Designing a minibinder against an ASCH domain-containing protein

Our target is an ASCH domain-containing protein from the FCB group: MNLQLSLTKKWFEMTKAGIKTEDYRDITPYWFKRLYENKYQLDQKLKSFTQNTMTLGYPSKDDKERILKLEHKGIEIREGNPEWGAEPGKVYFVIKHGKIL

Our starting binder is: DEENRAKARAAKDIFVEIARMLLRKVGLEKEMDKSFEAFLKSVNEEKFNFSGTDRFFDEAAERVKDRPKLRAQVKRYREQMTELRDWIEELLQ

Every structure and outcome here reflects a prediction model's view of the interface, and none is a laboratory measurement.

We begin with a quick pass on a binder mutant that changes glutamate 2 to arginine, glutamate 3 to aspartate, alanine 11 to glutamate and glutamine 80 to tryptophan: it seems to hurt predicted binding badly. The original Gln80, on helix 4, lies against the target's Lys90 and Val91 and hydrogen-bonds to the Val91 backbone. Tryptophan may be too bulky there, but the mutant cannot be placed reliably, so no single replacement takes the blame. The starting design remains the current lead.

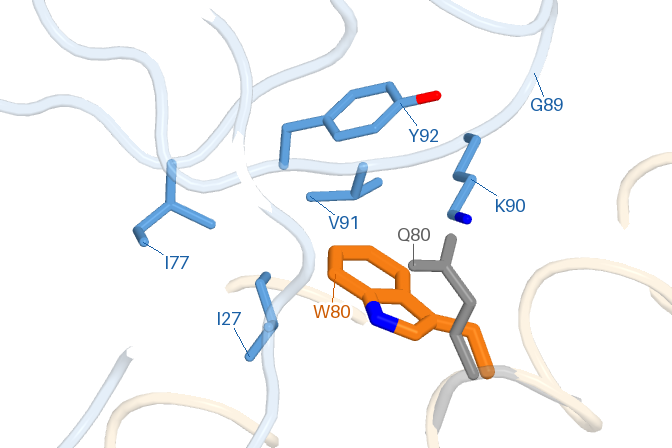
Glutamine 80 to tryptophan, overlaid on the earlier pose near target Lys90 and Val91, with the old side chain gray, the new one orange and target residues blue. Each close-up shows one of several predicted models, with close polar atoms joined by dashes; the text counts only contacts that most of the models share.

Consider glutamate 3 to asparagine, alanine 6 to phenylalanine, glutamate 17 to glutamine and glutamine 80 to phenylalanine, which together worsen predicted binding. Phe6 reaches the target's Lys39 and Tyr40, and Gln17 meets its Ile77. But Phe80, whose side chain cannot hydrogen-bond, leaves the target's Val91 for Ile27, and the binder's Arg9 loses its bond to the backbone of target Leu42. The added contacts may not repay those lost bonds.

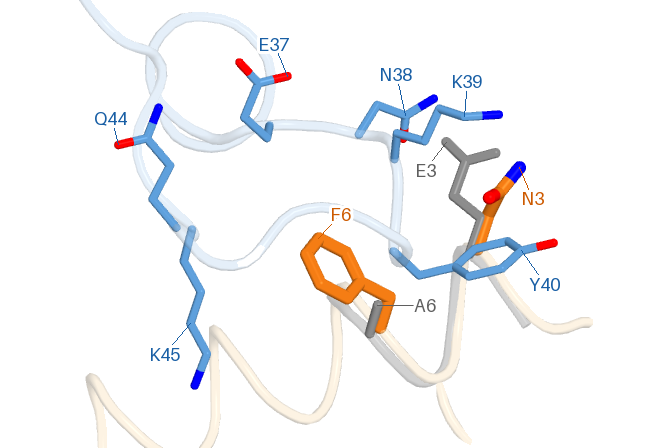
Alanine 6 to phenylalanine and glutamate 3 to asparagine, near target Asn38, Lys39 and Tyr40.

The model says that changing glutamate 2 to serine and lysine 7 to leucine greatly weakens the interface. Position 2 has no lasting contact either way, while Leu7 keeps the target's Phe32 and adds Lys33. The cost may lie further along helix 1, where Arg9, Ile14 and Ile18 lose contacts with the target's Leu42, Tyr36 and Val91, respectively.

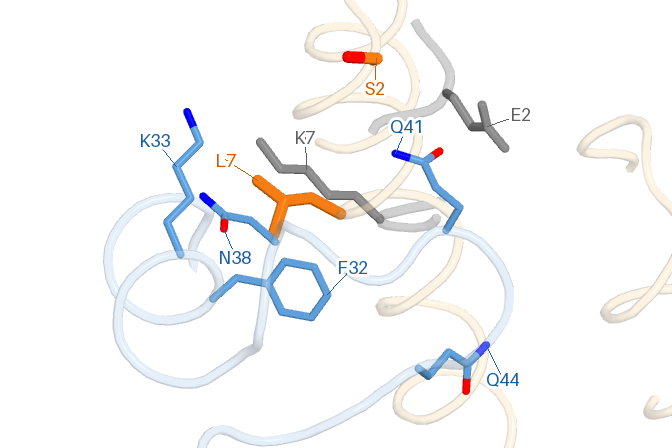
Lysine 7 to leucine and glutamate 2 to serine, near target Phe32 and Lys33.

The model suggests that changing glutamate 2 to leucine, glutamate 17 to histidine, lysine 25 to histidine and arginine 76 to glutamate leaves affinity far lower than before. Two salt bridges disappear, from Lys25 to target Glu79 and from Arg76 to target Glu87. His17 gains a hydrogen bond to the backbone of target Ile77, but that seems a poor exchange for two positive charges facing an acidic patch.

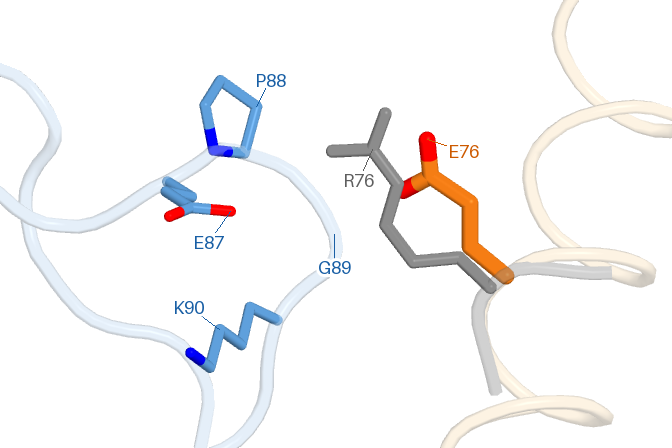
Arginine 76 to glutamate, near target Glu87, Pro88 and Gly89.

The next mutant changes glutamate 3 to aspartate and methionine 21 to isoleucine, and in the prediction it roughly matches the current lead. Met21 rests on the target's Arg78 and Val91, whereas the shorter, branched isoleucine meets Ile77. Asp3 picks up the target's Tyr40. This looks like an even trade, and neither replacement is kept.

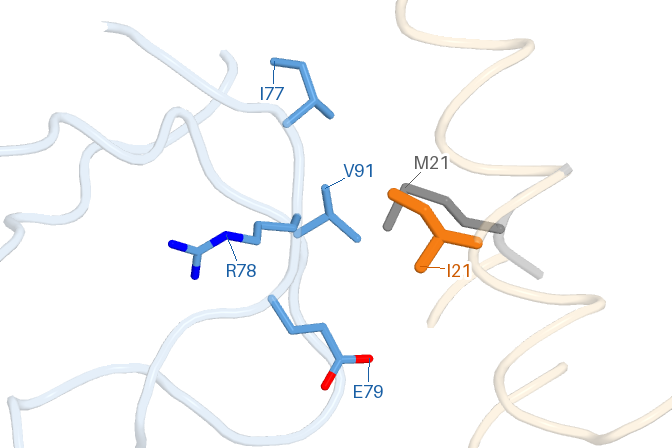
Methionine 21 to isoleucine, near target Ile77, Arg78 and Val91.

Following the replacements alanine 6 to aspartate, lysine 7 to threonine, alanine 11 to glycine and lysine 25 to isoleucine, predicted binding is sharply reduced. Asp6 and Thr7 both find target contacts, but Gly11 loses a faint touch on the target's Phe32, and Ile25 cannot form the salt bridge to its Glu79. The lost charge is a plausible cause, and glycine may also loosen the helix.

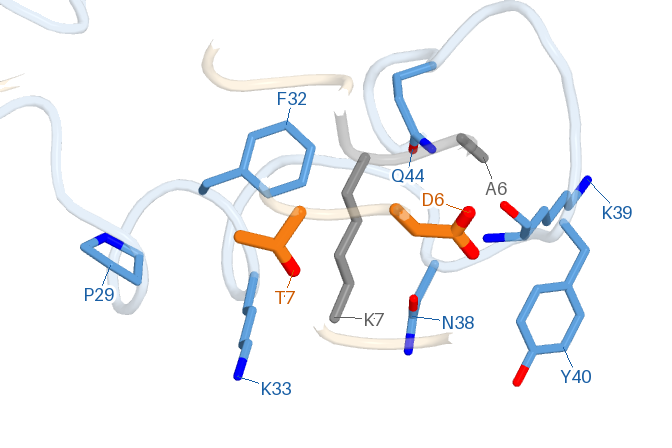
Lysine 7 to threonine and alanine 6 to aspartate, near target Pro29, Phe32 and Tyr40.

Now a quick pass on lysine 7 to arginine, alanine 11 to lysine, isoleucine 14 to valine and tyrosine 77 to alanine: the set seems to hurt modelled binding severely. In the current lead, Ile14 nestles among the target's Ile27, Phe32, Tyr36, Ile77 and Phe93, and Tyr77 hydrogen-bonds to target Glu79. Shrinking both could remove important support, though the mutant's position is too uncertain to check.

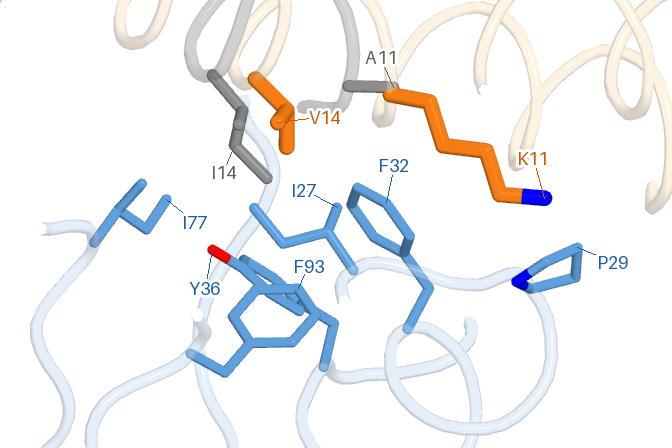
Isoleucine 14 to valine and alanine 11 to lysine, near target Ile27, Phe32 and Phe93.

Consider next glutamate 3 to glycine, arginine 9 to histidine, methionine 21 to arginine and glutamine 80 to phenylalanine, which make computed binding far worse. No dependable arrangement emerges, so we reason from the old contacts. Histidine is unlikely to keep Arg9's salt bridge to target Asp43, Arg21 would bring a like charge toward target Arg78, and Phe80 lacks glutamine's hydrogen-bonding amide.

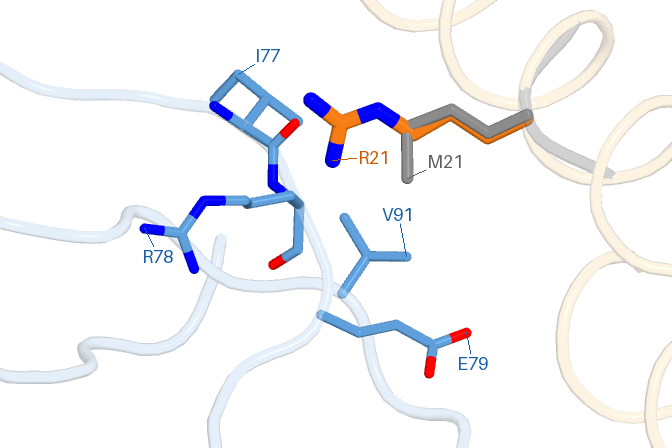
Methionine 21 to arginine, overlaid on the earlier pose near target Arg78 and Val91.

The model says that changing alanine 11 to leucine and aspartate 13 to lysine strengthens the interface. Both sit on helix 1. Alanine only grazes the target's Phe32, while leucine is long enough to settle against it. Asp13 has no regular partner, while lysine forms a salt bridge with target Asp43. Either could explain the gain, which comes even though the binder's Ile14 gives up some packing. This mutant becomes the current lead.

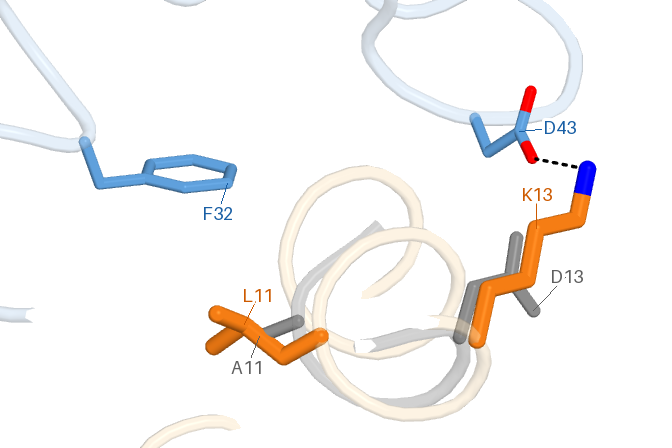
Alanine 11 to leucine and aspartate 13 to lysine, with target Phe32 and Asp43.

The model suggests that changing glutamate 2 to leucine, lysine 7 to threonine, alanine 10 to glycine and tryptophan 87 to tyrosine leaves affinity higher than before. Thr7 keeps the target's Phe32 and exchanges Gln44 for Pro29. On helix 4, Tyr87 holds the target's Thr28 and Pro29 but releases Ile27 and Phe32. Gly10 only brushes the target, and Leu2 stays clear of it. Smaller side chains may let the helices settle around target Pro29, which the binder's Leu11 now also reaches. We cannot divide the credit, and all four replacements join the current lead.

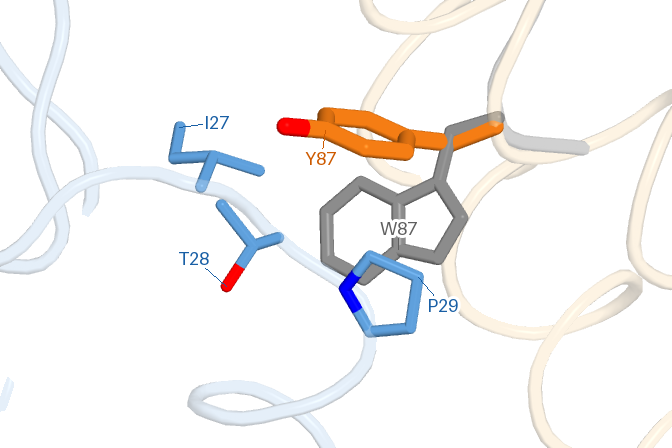
Tryptophan 87 to tyrosine, with the old binder overlaid on the new pose, near target Ile27, Thr28 and Pro29.

Our next set is leucine 11 to isoleucine, tyrosine 77 to histidine, glutamine 80 to tyrosine and leucine 91 to methionine, and it is predicted to fall far short of the current lead. Leu11 and Leu91 both lean on the target's Pro29, while Tyr77 and Gln80 hydrogen-bond to its Glu79 and Val91. These contacts may depend on exact shape and reach, but the model offers no trustworthy placement to tell us which fails.

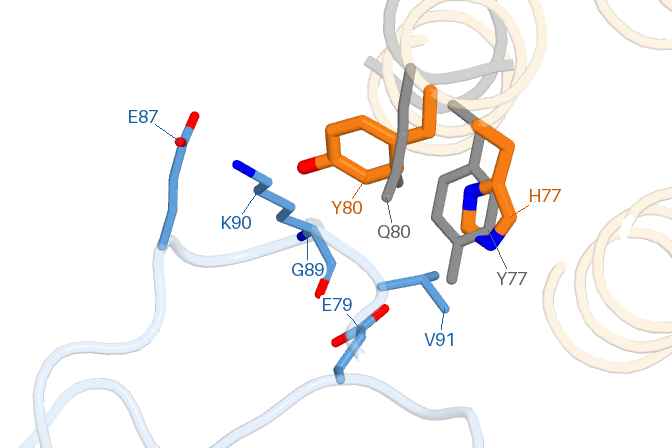
Glutamine 80 to tyrosine and tyrosine 77 to histidine, near target Glu79 and Val91.

After we change alanine 6 to isoleucine, isoleucine 14 to methionine, isoleucine 18 to arginine and methionine 21 to glutamate, expected binding is greatly reduced. Ile18 and Met21 cover the target's Val91, and charged side chains probably suit that nonpolar spot poorly. Flexible methionine may also fit the target's hydrophobic cluster less well than Ile14 does. Again, the new contacts are unresolved.

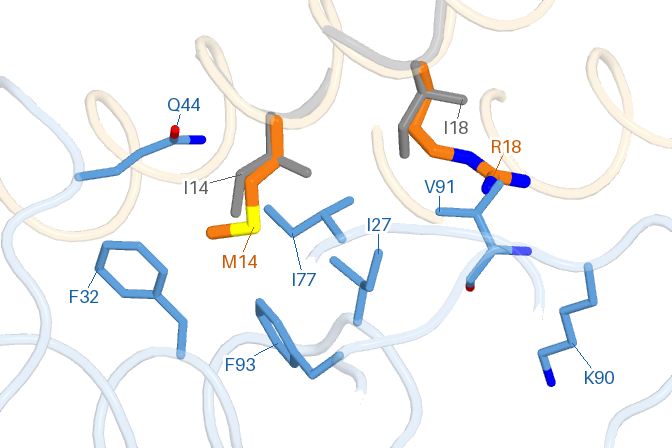
Isoleucine 14 to methionine and isoleucine 18 to arginine, overlaid on the earlier pose near target Phe32, Val91 and Phe93.

On a quick pass, changing alanine 6 to threonine and glutamate 17 to arginine seems neutral for predicted binding. Thr6 only skims the target's Asn38, Lys39 and Gln44, and Arg17 firms up a light contact with its Ile77. Both positions appear peripheral, and the current lead stays.

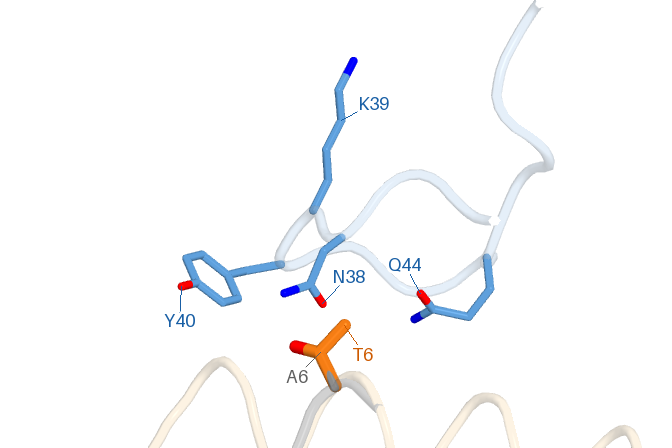
Alanine 6 to threonine, near target Asn38, Lys39 and Gln44.

Consider tyrosine 77 to serine with leucine 84 to tyrosine, which worsens modelled binding. Position 84 lies against the target's Ile27 either way. Serine, however, loses both the hydrogen bond to target Glu79 and the packing against Val91. That is the likelier cause: serine keeps a hydroxyl but lacks the ring that carries it to the target.

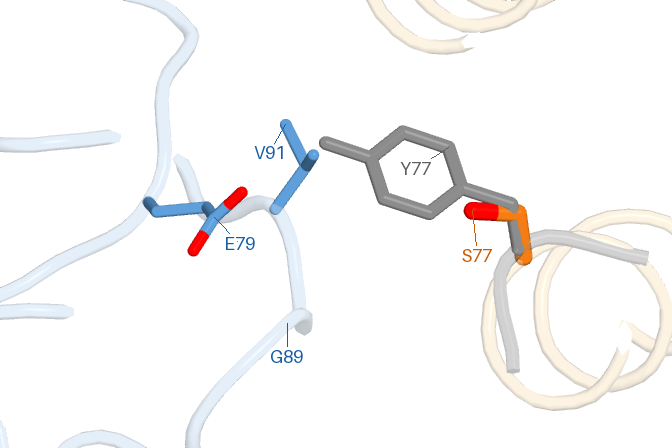
Tyrosine 77 to serine, near target Glu79, Gly89 and Val91.

The model says that changing lysine 13 to glutamate and tyrosine 87 to methionine leaves the interface about as strong as before. In the current lead, Lys13 hydrogen-bonds to the backbone of target Leu42 and rests on Gln44, and glutamate keeps only the latter contact. Met87 covers the target's Thr28 and Pro29 as tyrosine does. Neither the positive charge nor the aromatic ring appears essential here, but the pair is not adopted.

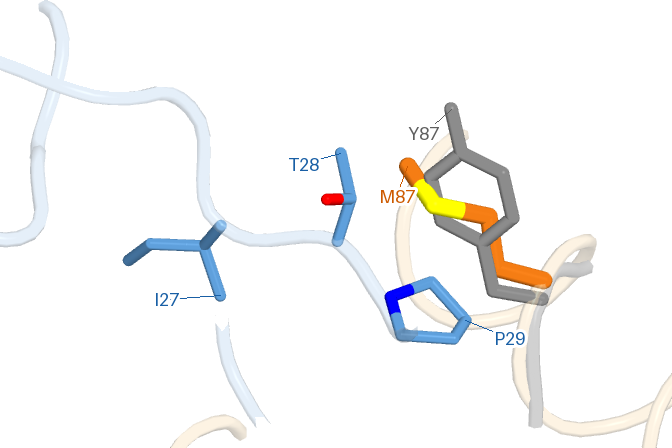
Tyrosine 87 to methionine, near target Thr28 and Pro29.

The model suggests that changing arginine 9 to phenylalanine and leucine 91 to lysine leaves affinity lower than before. Phe9 preserves the contact with target Leu42, but Lys91 no longer holds the target's Pro29. Losing that nonpolar contact may be the cause, although the two replacements are not tested apart.

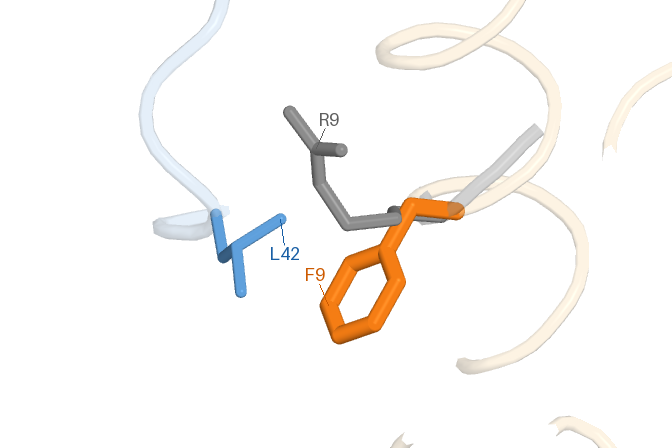
Arginine 9 to phenylalanine, beside target Leu42.

The best design overall is therefore the current lead, carrying Leu2, Thr7, Gly10, Leu11, Lys13 and Tyr87. It is predicted to bind far better than the start, with a confidently modelled interface. Its sequence is: DLENRATARGLKKIFVEIARMLLRKVGLEKEMDKSFEAFLKSVNEEKFNFSGTDRFFDEAAERVKDRPKLRAQVKRYREQMTELRDYIEELLQ

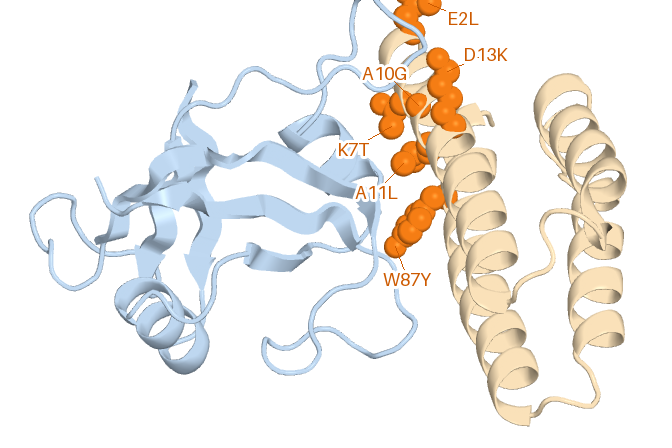
The final complex, with the target pale blue, the binder pale orange and side chains that differ from the start as orange spheres.

So what does this target want? On helix 1, the predictions favor a nonpolar stripe: leucine at 11 against the target's Pro29 and Phe32, isoleucine at 14 among its Ile27, Phe32, Ile77 and Phe93, and isoleucine at 18 and methionine at 21 over its Val91. Isoleucine also seems tolerated at 21, and small residues at 7 and 10 do well as part of a set.

On helix 4, they favor Tyr77 and Gln80 for hydrogen bonds to the target's Glu79 and Val91 backbone, with tyrosine or methionine at 87 and leucine at 91 around its Pro29. They also favor positive charges at binder positions 25 and 76, opposite the target's Glu79 and Glu87.

The predictions disfavor mutants that remove those salt bridges, put an aromatic ring at 80, shorten 77, or bring charge into the nonpolar stripe or position 91. Since every mutant combines replacements, each of these preferences remains an inference.